User: The target is an Rrf2 family transcriptional regulator from Erysipelotrichaceae, possibly just one domain of it. What is its binding site like?

Target: MKLTTKSRYAVRVLIGCAIFEDQGLITVKSASRHLQLSAKYIETIFIELKKANYITSVRGHKGGYKLSIRPEDITIYSVIMAMEPVDGLAPRRDNPDALSRFVYREVWYRAGAELKMFLNDVTIADLIKEKGGIEAIRKTQWYKDYYEIDPKERRNLGL

Starting binder, a 65-residue minibinder: MSSSSSGEMTKRAAFVLLEIMDQDAENVEEAERIARKIAKENGYEDDEEALNKAIRLWKLVKALQ

Expert: The site is mostly helical. The target's Leu3, Trp108, Leu115, Phe118, Val122 and Leu127 offer nonpolar surface, alongside acidic Glu114, Asp126 and Glu130 and basic Arg8, Arg12 and Lys131. The binder meets it with helices 1 and 3. Every structure, and every gain, loss or tie in binding, is a computed estimate rather than a measurement.

User: Binder Ala13 rests on target Phe118, while Lys37, in helix 2, has no steady contact. Is Ala13Glu + Lys37Tyr expected to increase affinity?

Expert: No, a decrease is expected, and the mutant has no reliable pose. A charge against the aromatic ring may be responsible, but the two substitutions aren't separated here.

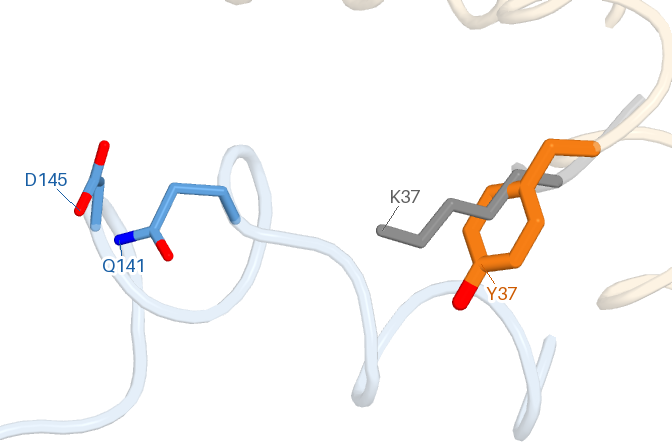
Lys37Tyr with target Gln141 and Asp145, showing the old side chain in gray, the new in orange and target residues in blue. In every panel, a dashed line is a polar contact in that particular model; the description keeps to bonds found in a majority of the models.

User: Arg56, in binder helix 3, forms a salt bridge with target Glu114. Does Arg56His make a stronger partner than the parent?

Expert: Yes, a stronger one is predicted, and it becomes the parent. His56 hydrogen-bonds to Glu114 and lies against it. Binder Leu60, Val61 and Leu64 gain contacts with target Glu114, Leu3 and Ala111, respectively, so the shorter side chain may let the helix settle closer.

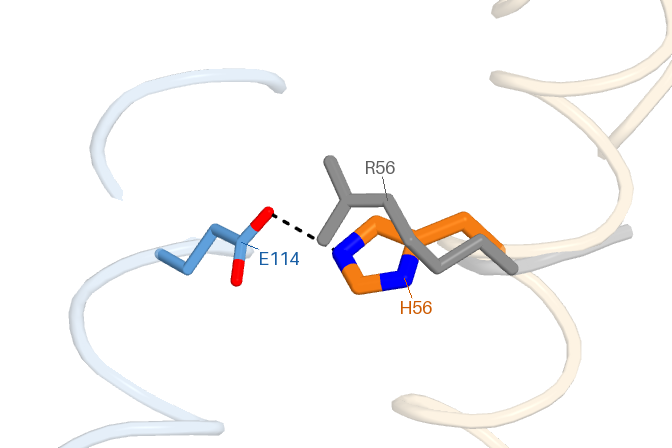
Arg56His with target Glu114.

User: The binder's last residue, Gln65, grazes target Leu3. What happens to binding with Gln65Phe?

Expert: Predicted binding decreases. The mutant can't be placed with confidence, so the contacts offer no explanation.

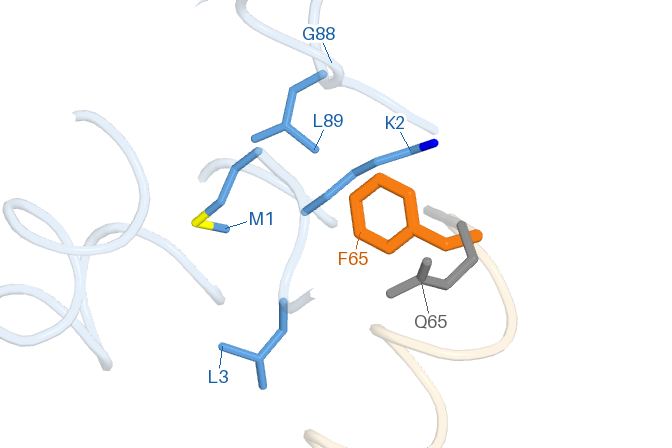
Gln65Phe with target Met1, Lys2, Leu3, Gly88 and Leu89.

User: Binder Ala14 nestles against target Phe118 and Val122, and Gln65 still grazes Leu3. Is Ala14Gly + Gln65Met going to bind worse?

Expert: Yes, it is modelled as worse. Gly14 hardly reaches either residue, and Met65 makes no lasting contact. Glycine removes a packing methyl group and tends to loosen helices, though either substitution could contribute.

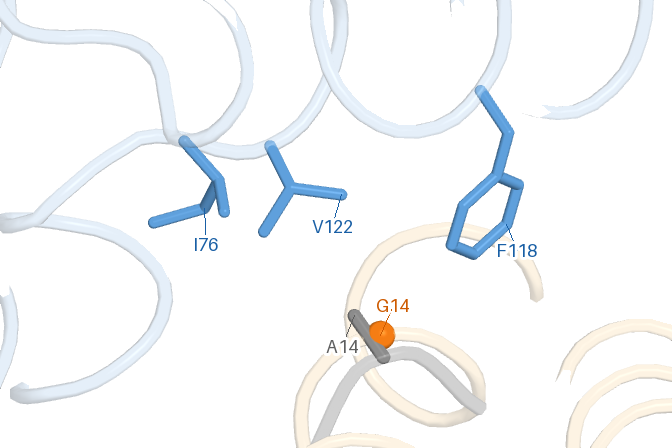
Ala14Gly with target Ile76, Phe118 and Val122.

User: In helix 1, binder Lys11 and Arg12 form salt bridges with target Asp126 and Glu130, respectively. Would Lys11Glu + Arg12Lys beat the parent?

Expert: Probably not; they are predicted to be even, so the parent stays. Glu11 sits near both acids, and Lys12 only brushes Glu130. A new salt bridge from Glu11 to target Lys129 may offset the repulsion.

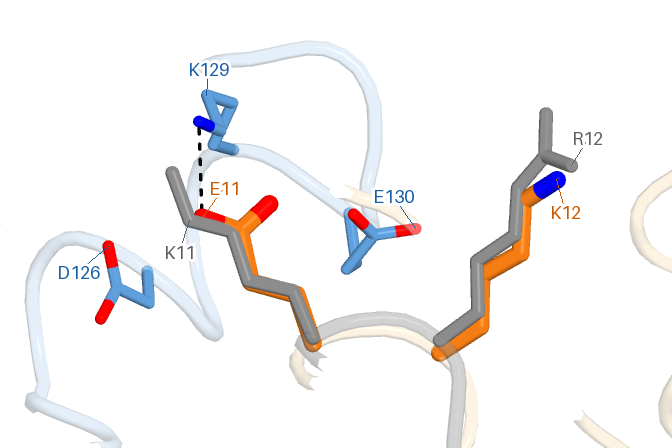
Lys11Glu + Arg12Lys with target Asp126, Lys129 and Glu130.

User: Binder Ser6, early in helix 1, has no regular partner on the target. Is Ser6Lys expected to raise affinity?

Expert: No change is expected. Lys6 pairs with target Asp126 and hydrogen-bonds to the Asp121 backbone, while binder Phe15 loses contact with target Glu130. Polar bonds at an exposed edge may gain little over bonds to water.

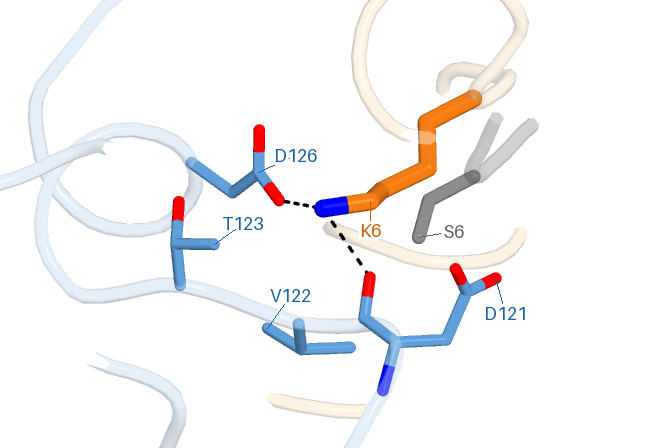
Ser6Lys with target Asp121, Val122, Thr123 and Asp126.

User: Back to binder Ala13, against target Phe118. Does Ala13Arg give a stronger partner?

Expert: No, a weaker one is predicted, with no dependable pose. Together with the glutamate mutant, this suggests that the spot beside Phe118 accommodates long, charged side chains poorly.

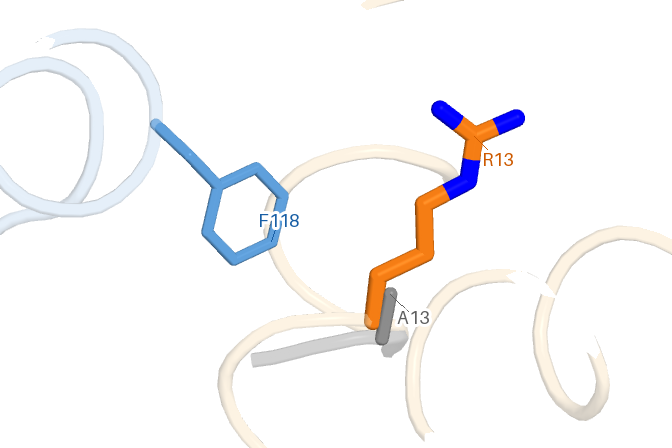
Ala13Arg with target Phe118.

User: Binder Met21, late in helix 1, leans on target Arg8. What does Met21Thr do to binding?

Expert: Computed binding stays put. Thr21 touches target Leu3 and Arg8, and its backbone hydrogen-bonds to Arg8, apparently making up for methionine's longer reach.

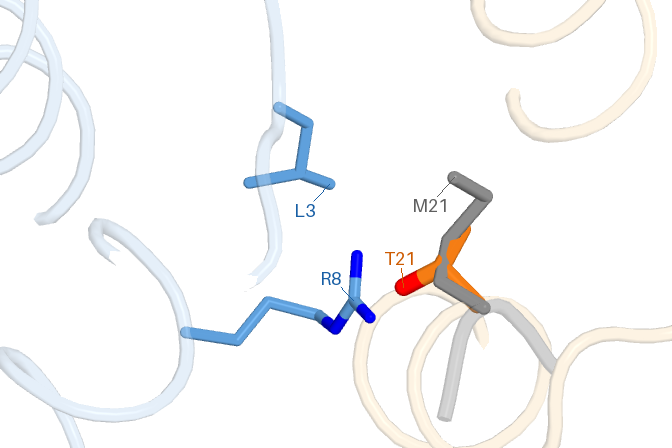
Met21Thr with target Leu3 and Arg8.

User: Binder Leu17, in helix 1, makes only glancing contact with target Leu3 and Leu119. Will Leu17Lys bind worse?

Expert: Yes, far worse in the prediction, and no credible pose emerges. Lysine probably buries a charge among nonpolar groups, and may also disturb the binder's own core.

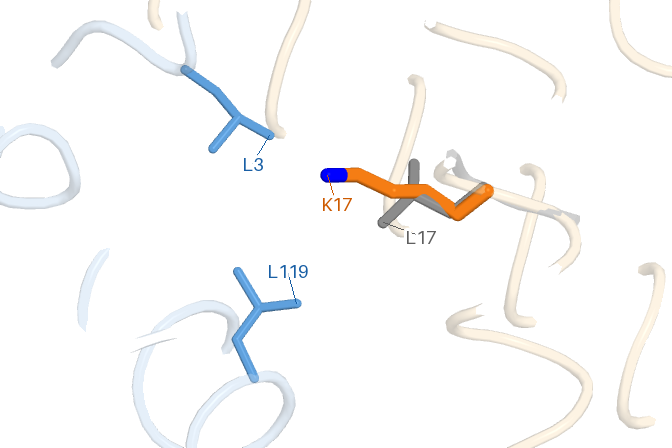
Leu17Lys with target Leu3 and Leu119.

User: The parent still has Met21 against target Arg8. Would Met21Asp beat it?

Expert: Probably not; it is predicted to fall short. Asp21 and binder Asp24 both form salt bridges with Arg8, and Leu64 reaches target Met1. However, Asp21 lies against target Leu3, which binder Val61 no longer touches. Since neutral threonine is tolerated, a charge beside that leucine may cost more than the bridges return.

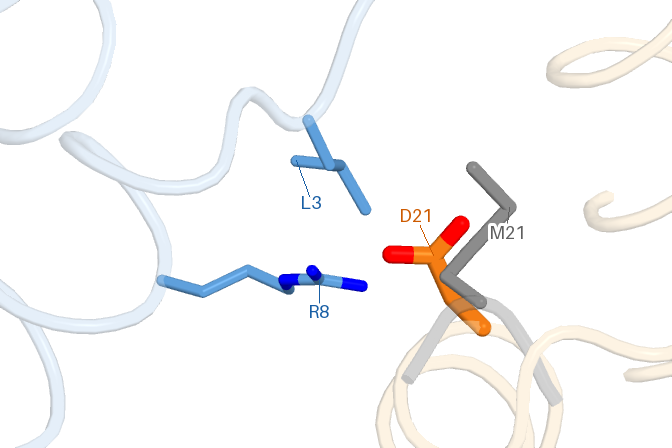
Met21Asp with target Leu3 and Arg8.

User: Binder Glu8, in helix 1, just touches target Glu130, and Leu57, in helix 3, lies on target Leu115 and Phe118. Is Glu8Gln + Leu57Asn expected to increase affinity?

Expert: Yes, a large increase is expected, making this the new parent. Gln8 hydrogen-bonds to Glu130, plausibly turning repulsion into attraction, and Asn57 keeps both of leucine's partners. Binder Leu17 gains contact with Phe118, while Lys53 loses a salt bridge to target Glu114 and Leu60 leaves Leu115. The gain can't be assigned to either substitution alone.

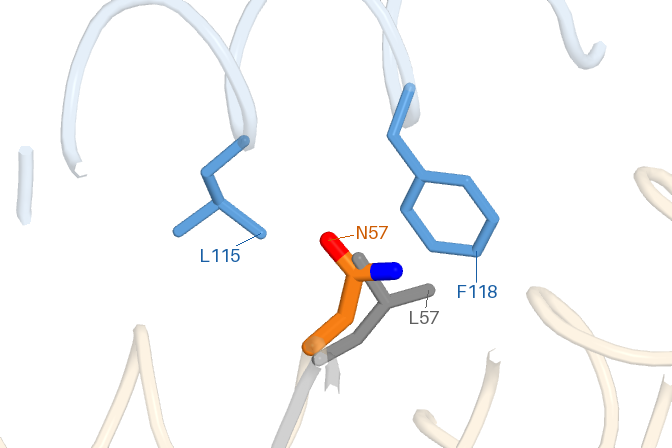
Leu57Asn with target Leu115 and Phe118.

User: Binder Asp22, in helix 1, forms salt bridges with target Arg8 and Arg12. Does Asp22Glu make a stronger partner?

Expert: No, an equivalent one is predicted. Glu22 bridges only to Arg12, and binder Leu18 loses contact with target Leu3 and Arg8. Keeping an acid near Arg12 may be enough.

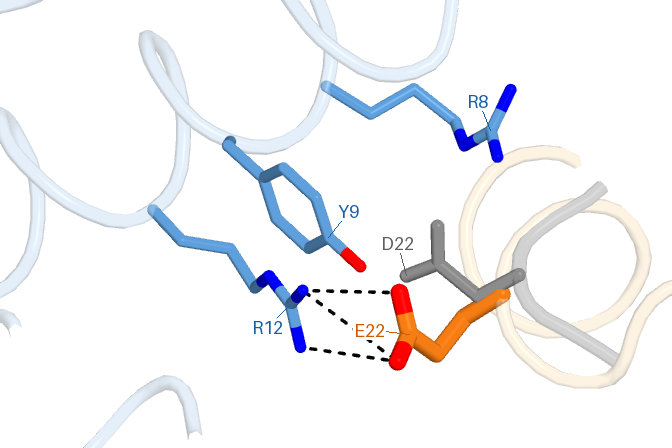
Asp22Glu with target Arg8, Tyr9 and Arg12.

User: Binder Phe15, midway along helix 1, rests on target Glu130 and Lys131. What happens with Phe15Val?

Expert: Predicted binding increases, and this mutant takes over as parent. Val15 keeps both contacts and adds target Leu127, while binder Gln8 now lies against Glu130. The compact side chain probably fits more closely than the ring.

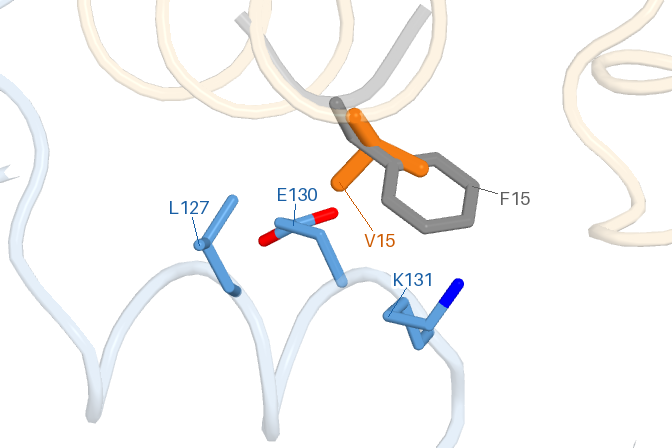
Phe15Val with target Leu127, Glu130 and Lys131.

User: Binder Met21 remains against target Arg8. Is Met21Leu going to bind worse?

Expert: No, about equally in the model. Leu21 touches target Arg8 and Leu3, but binder Leu18 gives up Leu3, which looks like an even trade.

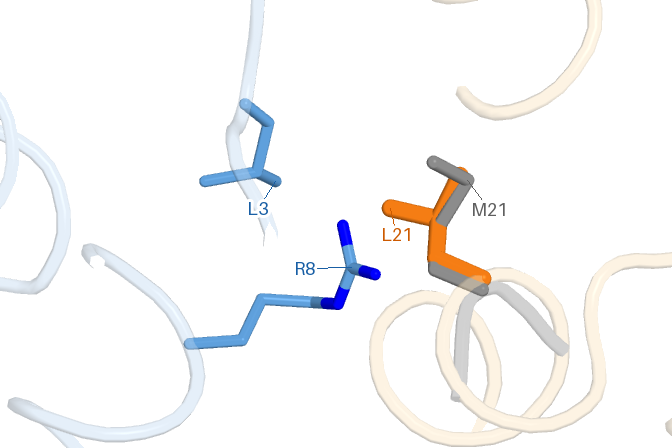
Met21Leu with target Leu3 and Arg8.

User: Binder Ser4 and Asn27 lie in loops, without consistent target contacts. Would Ser4Ala + Asn27Thr beat the parent?

Expert: Probably not; a tie is predicted. Neither new residue engages the target, which is the likely reason.

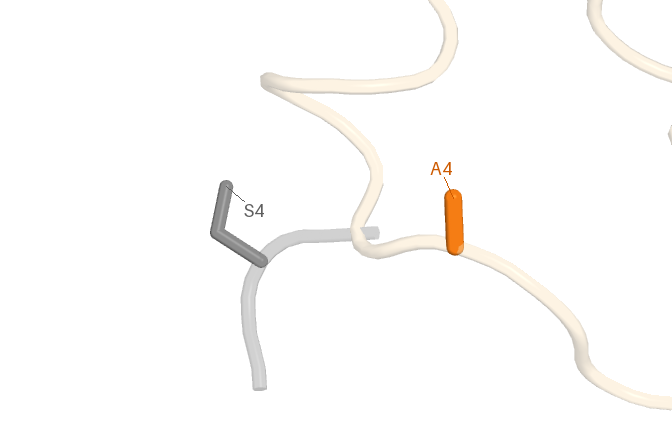
Ser4Ala, with the old binder laid onto the new pose and no target residue close enough to draw.

User: Binder Asn57 sits on target Leu115 and Phe118. Is Asn57Met expected to increase affinity?

Expert: No change is expected. Met57 keeps both partners and adds target Glu114, but binder Gln8 and Leu17 lose their packing against target Glu130 and Phe118, respectively. A nonpolar residue matching asparagine hints that polarity here doesn't account for the earlier gain.

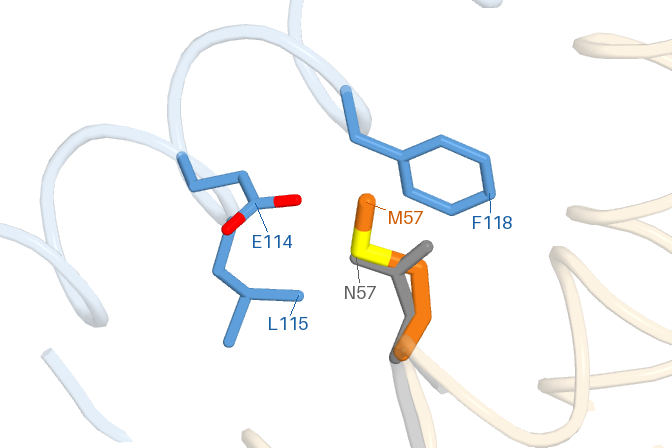
Asn57Met with target Glu114, Leu115 and Phe118.

User: Which design comes out best overall?

Expert: The one carrying Glu8Gln + Phe15Val + Arg56His + Leu57Asn. It is predicted to bind far better than the starting design, with a confidently modelled interface.

Final binder: MSSSSSGQMTKRAAVVLLEIMDQDAENVEEAERIARKIAKENGYEDDEEALNKAIHNWKLVKALQ

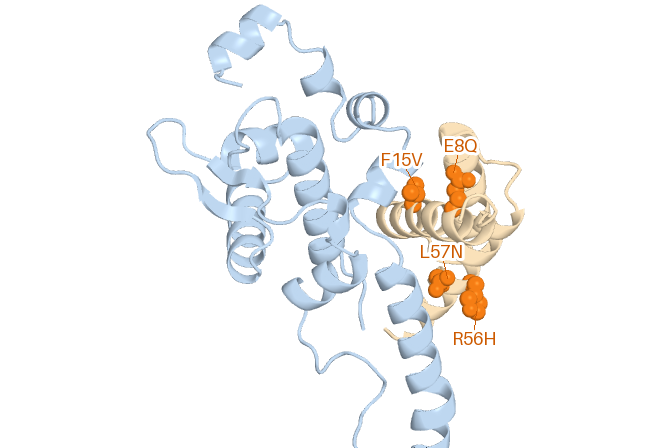
The final complex, with the target in pale blue, the binder in pale orange and side chains that differ from the start as orange spheres.

User: What does this target want from a binder?

Expert: The predictions favor close, mostly nonpolar packing around target Phe118. On binder helix 1, that means small alanines at 13 and 14, leucine at 17 and compact valine at 15, with Leu18 against target Leu3 and Leu127. On helix 3, histidine is favored over arginine at 56, facing target Glu114. Position 57 takes asparagine or methionine, and Leu60, Val61, Ala63 and Leu64 extend the contact toward target Leu3, Ala111 and Trp108.

At the edges, the best model has neutral Gln8 facing target Glu130, an acid at 22 facing the target's arginines, and an uncharged residue at 21. Added salt bridges bring no predicted gain by themselves. The predictions argue against long, charged residues at 13 and 17, aspartate at 21, phenylalanine at 65 and, less certainly, glycine at 14.